# Minibinder variants against an *Actinocrinis* acyl carrier protein

The target was an acyl carrier protein from *Actinocrinis* sp.

Target sequence: MNARMLTLAPEQREAALREWLVHRLARYLGRLDIDPLVPLAEYGIDSLVALNLYGDVEEELGLPVDVTVVLDYPTVAALAEHLSQQADDSRAQSGTIAPGGTPPRDGRNSERSRP

Starting binder: PPPSEEELKKIRKELKKEARPALRKLYKAFRKYRKGKISYEEFMRVFEELDPIFEKYQRFYLALQ

A model of the two together, with the target as the first chain:
């Protein structure tokens, strides 16, 4: 379900990630008032919150992330932008289409020759 | 005189040098724990050793804002 946000266009993906992160942090911290522009350190996050957040990113979103980026991106907004860009970098490597394994849809060119 | 913004950036950078490897080790153990490869007690030993380094970084980060 949540991995679908990684297929969105970059700006929509960034906004969806921002919302996802806010909801996760709100649950970890027991708060309803997470502001994506406020440094997370002001909410008193500890390493367990960071570990849970990045564990959820990896397991639910399928993004292999360096957990130490939490030190470099101190707000939800900055982190969402970084994760969105990271998803782009991963997708840039997956553009190859397997020849012969997929029926084409370009006009009448679905020529699957029988060997 | 109070530290400049450039001096504050340098101090934060130095604090990050200590926190990064601690956080990486913590996350590695945490992933093993979530996958059931180590027990809660084994994870907590690593957490108790390394979490104070992250907490030190957080306290200095707030003070240096």
């Amino acid at each position: 379900m949540n991995a679908r946000m990684l297929t969105l266009a970059p700006e929509q993906r960034e906004a969806a990630l921002r919302e996802w992160l806010v909801h996760r942090l709100a649950r970890y911290l027991g708060r309803l008032d997470i502001d994506p522009l406020v440094p997370l350190a002001e909410y008193g996050i500890d390493s367990l919150v960071a570990l849970n957040l990045y564990g959820d990113v990896e397991e639910e979103l399928g993004l292999p992330v360096d957990v130490t980026v939490v030190l470099d991106y101190p707000t939800v907004a900055a982190l969402a932008e970084h994760l969105s860009q990271q998803a782009d970098d991963s997708r840039a490597q997956s553009g190859t289409i397997a020849p012969g394994g997929t029926p084409p849809r370009d006009g009448r060119n679905s020529e699957r020759s029988r060997p | 005189p109070p530290p400049s913004e450039e001096e504050l950036k340098k101090i934060r950078k130095e604090l990050k040098k200590e926190a990064r490897p601690a956080l990486r080790k913590l996350y590695k153990a945490f992933r093993k724990y979530r996958k059931g490869k180590i027990s809660y007690e084994e994870f907590m030993r690593v957490f108790e050793e390394l979490d104070p380094i992250f907490e030190k970084y957080q306290r200095f980060y707030l003070a240096l804002q």

All structures and effects on binding described here were computed, not measured.

## Helix 1 and the target surface around Leu51 and Val67

The first variant carried Tyr27→Leu in binder helix 1. The tyrosine lay against target Leu51, Tyr54, Gly55 and Val67 and hydrogen-bonded to Glu58 and the Tyr54 backbone. Predicted binding was weaker than for the starting design, which remained the current lead. The complex could not be modelled reliably, so the leucine's contacts were unknown.

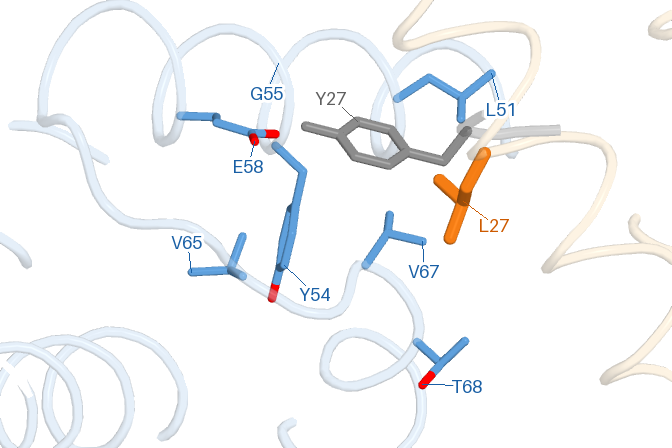
Tyr27→Leu laid onto the starting pose near target Leu51, Tyr54, Glu58 and Val67, with the old side chain gray, the new one orange and target residues blue. In every panel, a dashed line is a polar contact in that particular model; the discussion ignores those that don't recur across predictions.

Arg24→Ser replaced an arginine that paired with target Asp66 and both hydrogen-bonded to and rested on Thr68. The change was predicted to destabilize the complex. No dependable pose emerged, but serine may be too short to cover Thr68.

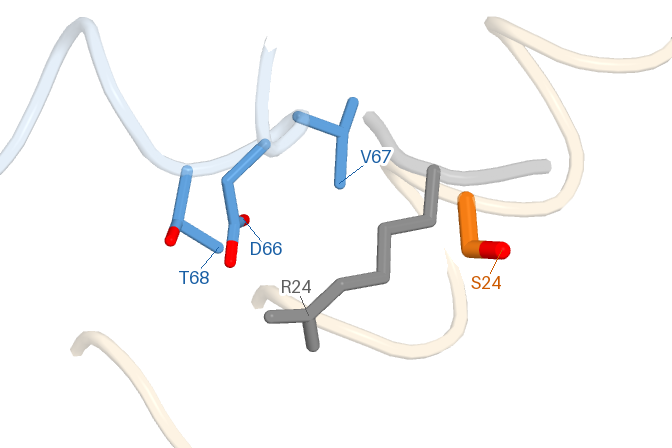
Arg24→Ser beside target Asp66, Val67 and Thr68.

Phe30→Asn removed a ring that contacted target Leu51 and Asn52. This was expected to reduce affinity. The binding geometry was uncertain, although a small polar amide would plausibly shield Leu51 less well.

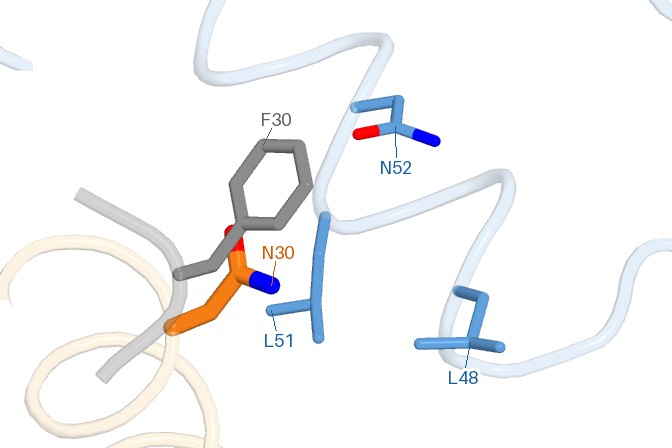
Phe30→Asn near target Leu48, Leu51 and Asn52.

Tyr27→Arg was combined with Leu62→Met, altering both the tyrosine over target Leu51 and Val67 and a helix 2 leucine that touched target Ala41 and Glu42. The variant was predicted to bind much more weakly. It had no reliable pose, and the two effects could not be separated.

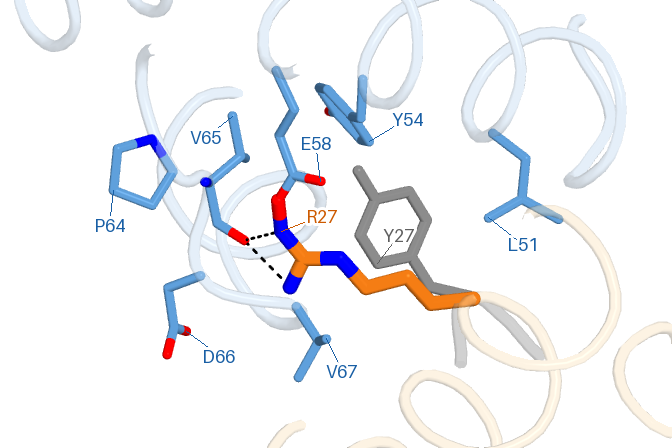
Tyr27→Arg near target Leu51, Tyr54, Glu58 and Val67.

Another variant paired Ala19→Gln with Arg34→Phe. The alanine touched target Leu71, and the arginine formed salt bridges with target Asp56 and Glu59. Together the changes were predicted to be strongly deleterious. Crowding near Leu71 or loss of charge pairing could have contributed, but the model was too uncertain to say.

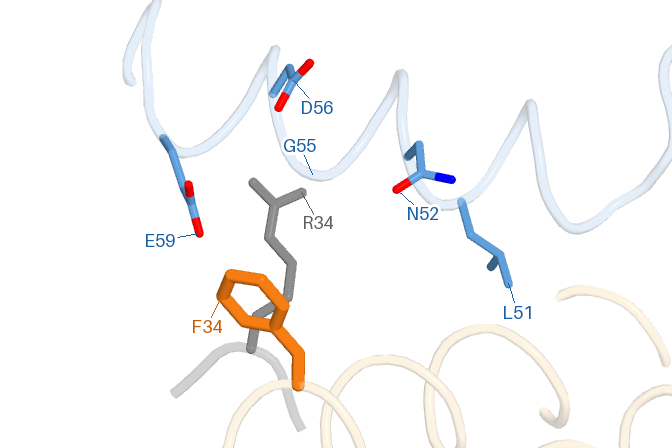
Arg34→Phe near target Gly55, Asp56 and Glu59.

Tyr27→Met exchanged the ring and its hydrogen bonds to target Tyr54 and Glu58 for a flexible nonpolar chain. Predicted binding was weaker. The binder could not be placed with confidence, leaving the cause unresolved.

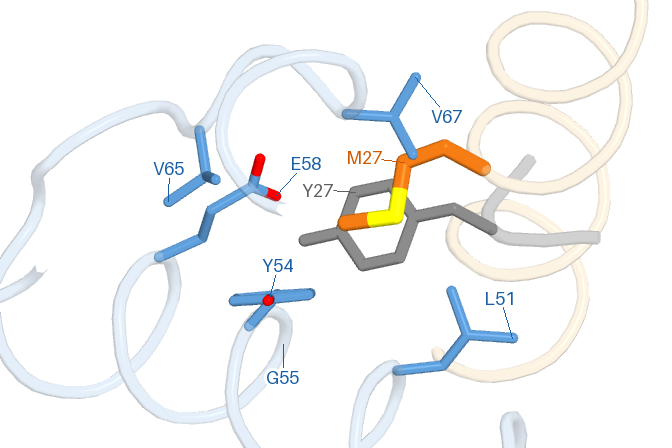
Tyr27→Met near target Leu51, Tyr54, Glu58 and Val67.

## Helix 2 and the target surface around Asp46

Phe54→Asp replaced a binder ring lying against target Asp46, Ser47 and Leu71. It was predicted to be deleterious. The aspartate hydrogen-bonded to Ser47 but lost the ring's packing, and binder Arg24 and Gln58 each lost a hydrogen bond. Uncovering Leu71 and adding negative charge near Asp46 probably outweighed the new bond.

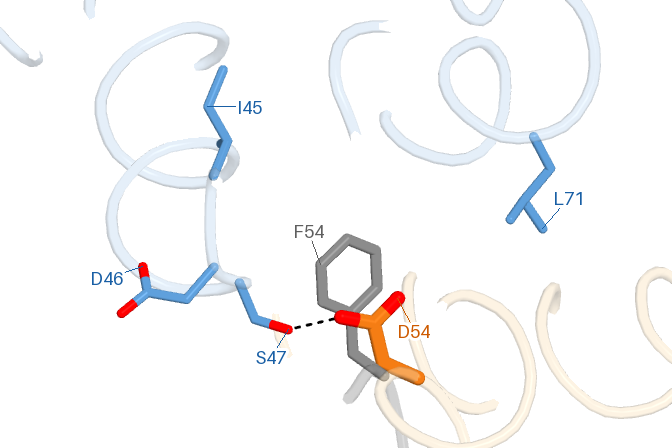
Phe54→Asp among target Ile45, Asp46, Ser47 and Leu71.

Gln58→Met altered a binder residue that touched target Ala41 and hydrogen-bonded to the Ile45 backbone. The change was expected to enhance affinity greatly, and the variant became the current lead. Methionine packed against both Ala41 and Ile45, while binder Phe30 gained contact with target Leu48. This small nonpolar patch apparently suited a hydrophobic chain better than an amide.

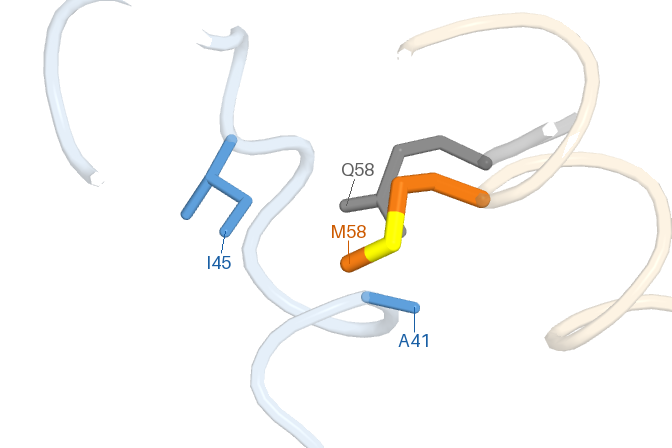
Gln58→Met beside target Ala41 and Ile45.

Arg20→Lys, in helix 1, was introduced with Glu55→Met, in helix 2. The arginine hydrogen-bonded to target Thr68, touched Leu71 and paired with Asp72, while the glutamate sat against the like-charged target Asp46. The variant was predicted to bind more tightly, and both changes were carried forward. Lysine kept the salt bridge and the packing on Thr68 but lost the other contacts, and methionine still touched Asp46. Relief of repulsion was a plausible explanation, although neither change was tested alone.

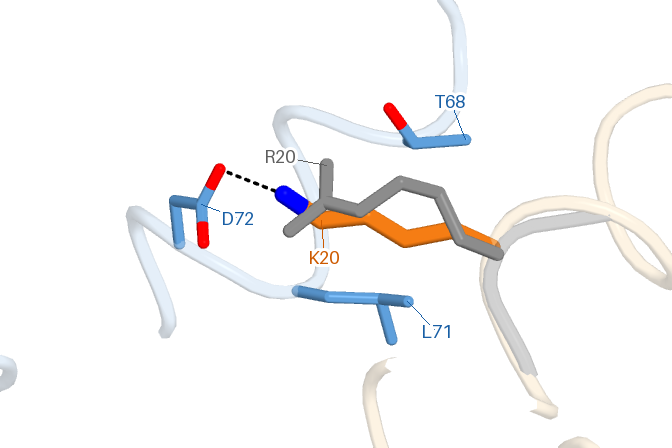
Arg20→Lys near target Thr68, Leu71 and Asp72, with the earlier binder laid onto the new pose.

Asp51→Asn neutralized a binder carboxylate that lay close to target Asp46 and hydrogen-bonded to the side chain and backbone of Ser47. The change was predicted to be neutral and was not retained. Asparagine preserved both bonds, suggesting that the charge here mattered little.

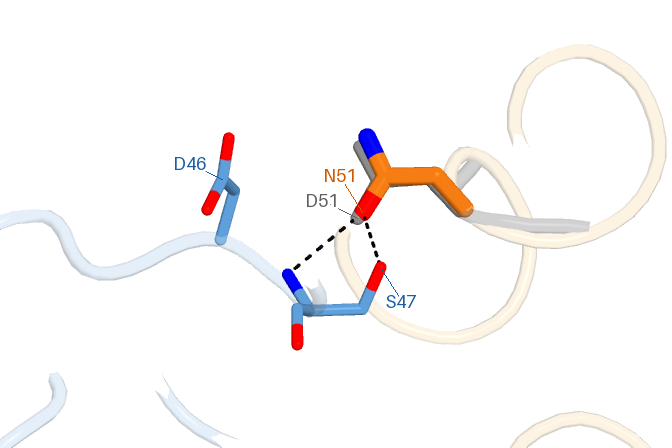
Asp51→Asn beside target Asp46 and Ser47.

Phe47→Arg substituted a cation for a binder ring resting on target Leu48. This was predicted to destabilize the complex. Arginine formed a salt bridge with Asp46 and still touched Leu48, but binder Phe30 lost its contact with that leucine. The ion pair probably did not compensate for poorer aromatic coverage.

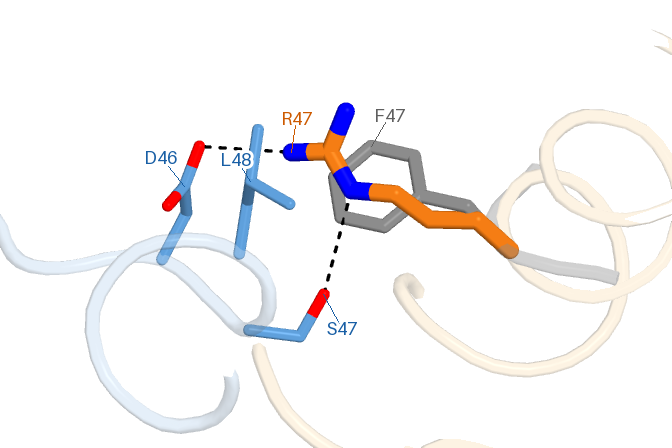
Phe47→Arg near target Asp46, Ser47 and Leu48.

## Helix 1 along target Leu51, Thr68 and Leu71

Arg24→Gln and Tyr27→Asp were made together in the current lead. The arginine paired with target Asp66 and lay on Thr68, and the tyrosine retained its packing around target Leu51 and its bonds to Tyr54 and Glu58. Predicted binding was essentially unchanged, and the pair was not adopted. Glutamine still covered Thr68, while aspartate touched only Leu51 and Val67. Neither the Asp66 salt bridge nor the tyrosine's hydrogen bonds appeared indispensable in this background, although opposing effects might have cancelled.

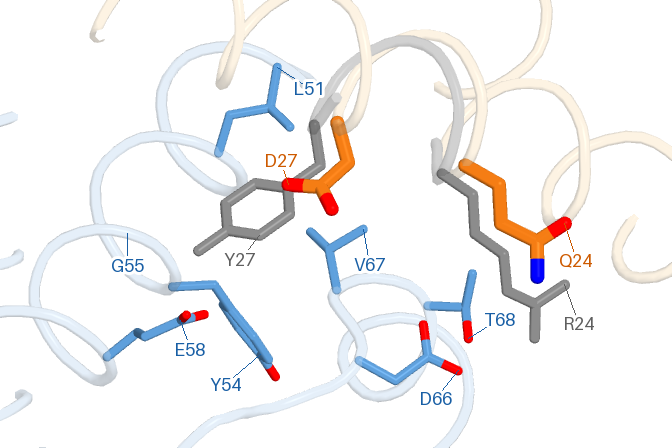
Tyr27→Asp and Arg24→Gln near target Leu51, Glu58, Asp66, Val67 and Thr68.

Tyr27→Leu was then applied to the current lead, where the tyrosine still contacted target Leu51, Tyr54, Gly55, Glu58 and Val67. It was predicted to stabilize the complex and was carried forward. Leucine lost both hydrogen bonds but nestled against Leu51, Tyr54 and Val67, and binder Phe54 gained contact with target Ala50. The same change had been predicted to be deleterious in the starting design. The intervening changes may have anchored the binder well enough to tolerate the lost bonds, but the contacts alone did not explain the reversal.

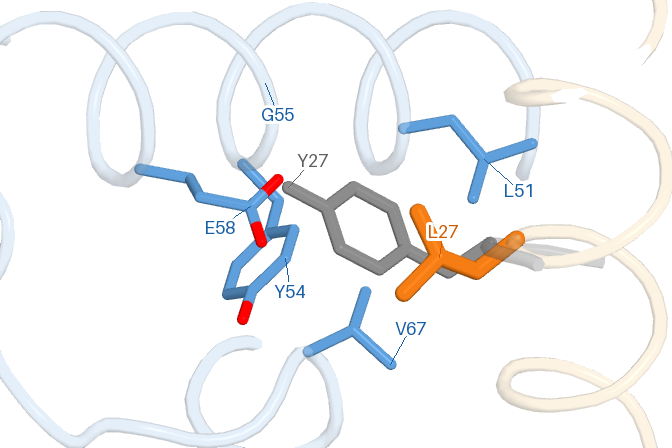
Tyr27→Leu among target Leu51, Tyr54, Gly55, Glu58 and Val67.

Phe30→Tyr added a hydroxyl to the ring that contacted target Leu48, Leu51 and Asn52. It was expected to leave affinity about the same, so the current lead stood. Tyrosine covered both leucines and hydrogen-bonded to Asn52. Taken with the asparagine variant, this suggested that the ring supplied most of this position's value.

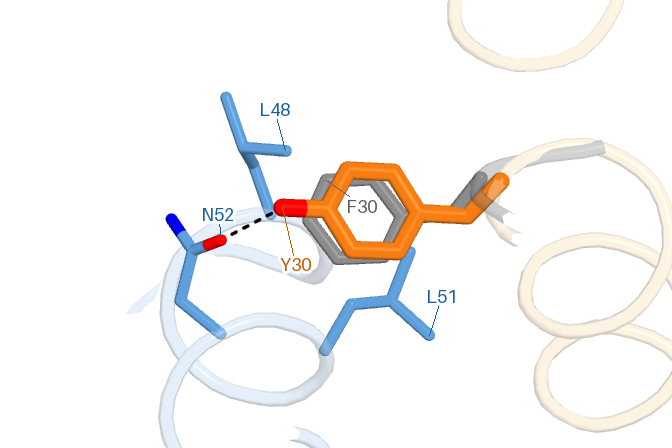
Phe30→Tyr beside target Leu48, Leu51 and Asn52.

Ala19→Ile enlarged a binder residue that by then only grazed target Leu71. Predicted binding was much weaker. Isoleucine made scarcely any contact either, but binder Lys20 and Arg24 lost their salt bridges to target Asp72 and Asp66, and Arg24 left Thr68. At the other end of the helix, binder Arg34 regained its pairing with target Asp56. The bulky β-branched side chain may have shifted how helix 1 sat on the target.

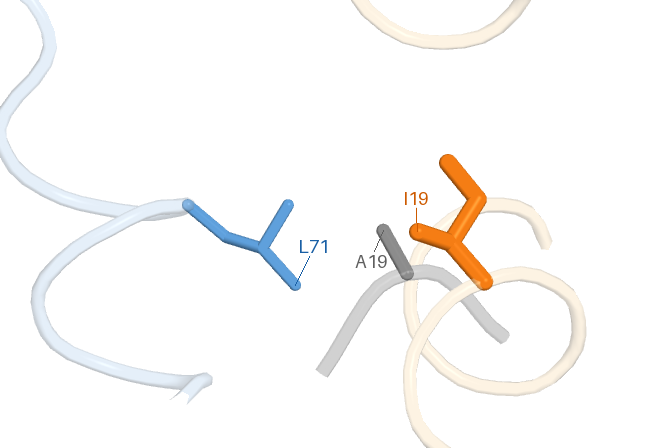
Ala19→Ile near target Leu71, with the earlier binder laid onto the new pose.

Leu26→Ile changed the branching of a binder side chain in contact with target Leu51. The variant was predicted to bind more weakly. Isoleucine still touched Leu51, but binder Phe30 and Phe54 lost contact with target Leu48 and Ala50, respectively. The different shape may have disturbed the surrounding hydrophobic cluster.

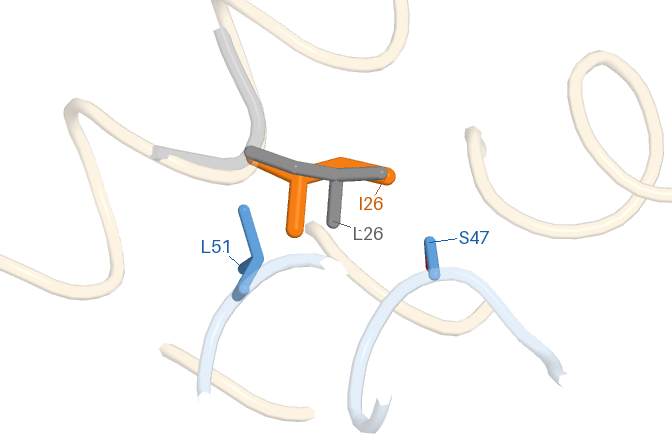
Leu26→Ile near target Ser47 and Leu51.

## The hydrogen bonds to target Ser47

Asp51→Asn was revisited in the Leu27 background, where the binder aspartate still bonded to target Ser47 and lay near Asp46. The change was again predicted to be neutral and was not kept. Both bonds to Ser47 persisted, consistent with either side chain serving this site.

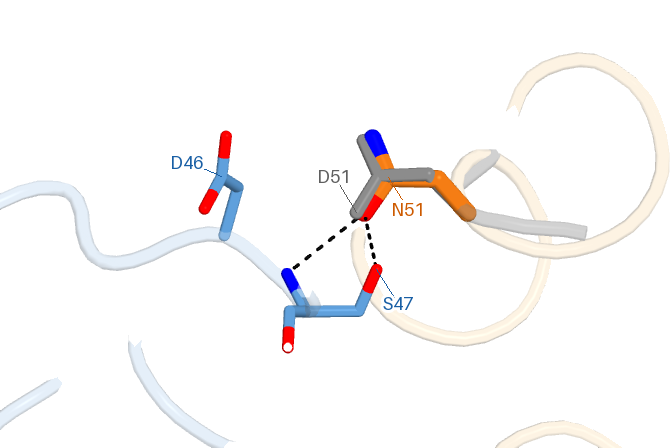
Asp51→Asn next to target Asp46 and Ser47.

## The complete interface

The best design overall carried Arg20→Lys, Tyr27→Leu, Glu55→Met and Gln58→Met. It was predicted to bind much more tightly than the starting design, and its interface was modelled with confidence.

Final binder: PPPSEEELKKIRKELKKEAKPALRKLLKAFRKYRKGKISYEEFMRVFEELDPIFMKYMRFYLALQ

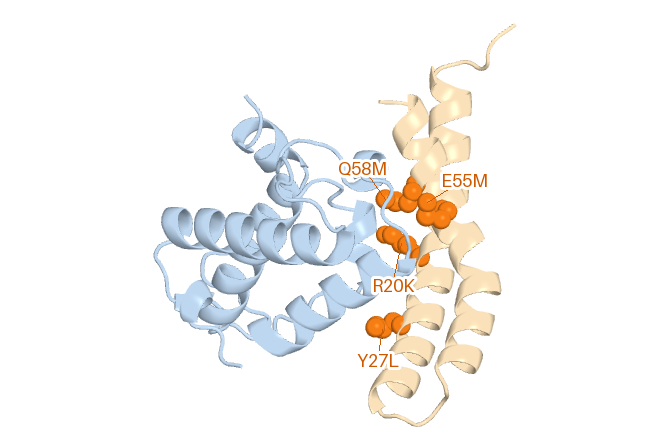
The final complex, with the target pale blue, the binder pale orange and side chains that differ from the start shown as orange spheres.

The predictions favored broad hydrophobic coverage of this target. On the binder, this meant Leu26 and an aromatic ring at position 30 over target Leu51, Phe47 on target Leu48, Phe54 between target Ile45 and Leu71, and Met58 on target Ala41 and Ile45. Leucine at binder position 27 suited target Leu51, Tyr54 and Val67, but only after the other three changes were in place.

Around this core, the preferred design set binder Lys16, Lys20, Arg24 and Arg31 against target Asp72, Asp66 and Glu58, although not every salt bridge appeared essential. Binder position 24 seemed to need enough length to cover target Thr68, and position 51 accepted aspartate or asparagine to bond with target Ser47. An uncharged residue at binder position 55, beside target Asp46, was favored with the caveat that it was tested only alongside Lys20.

The predictions argued against added bulk at binder position 19, β-branching at 26, and trading the rings at 30, 47 or 54 for polar or charged groups, even when these offered a new hydrogen bond or salt bridge.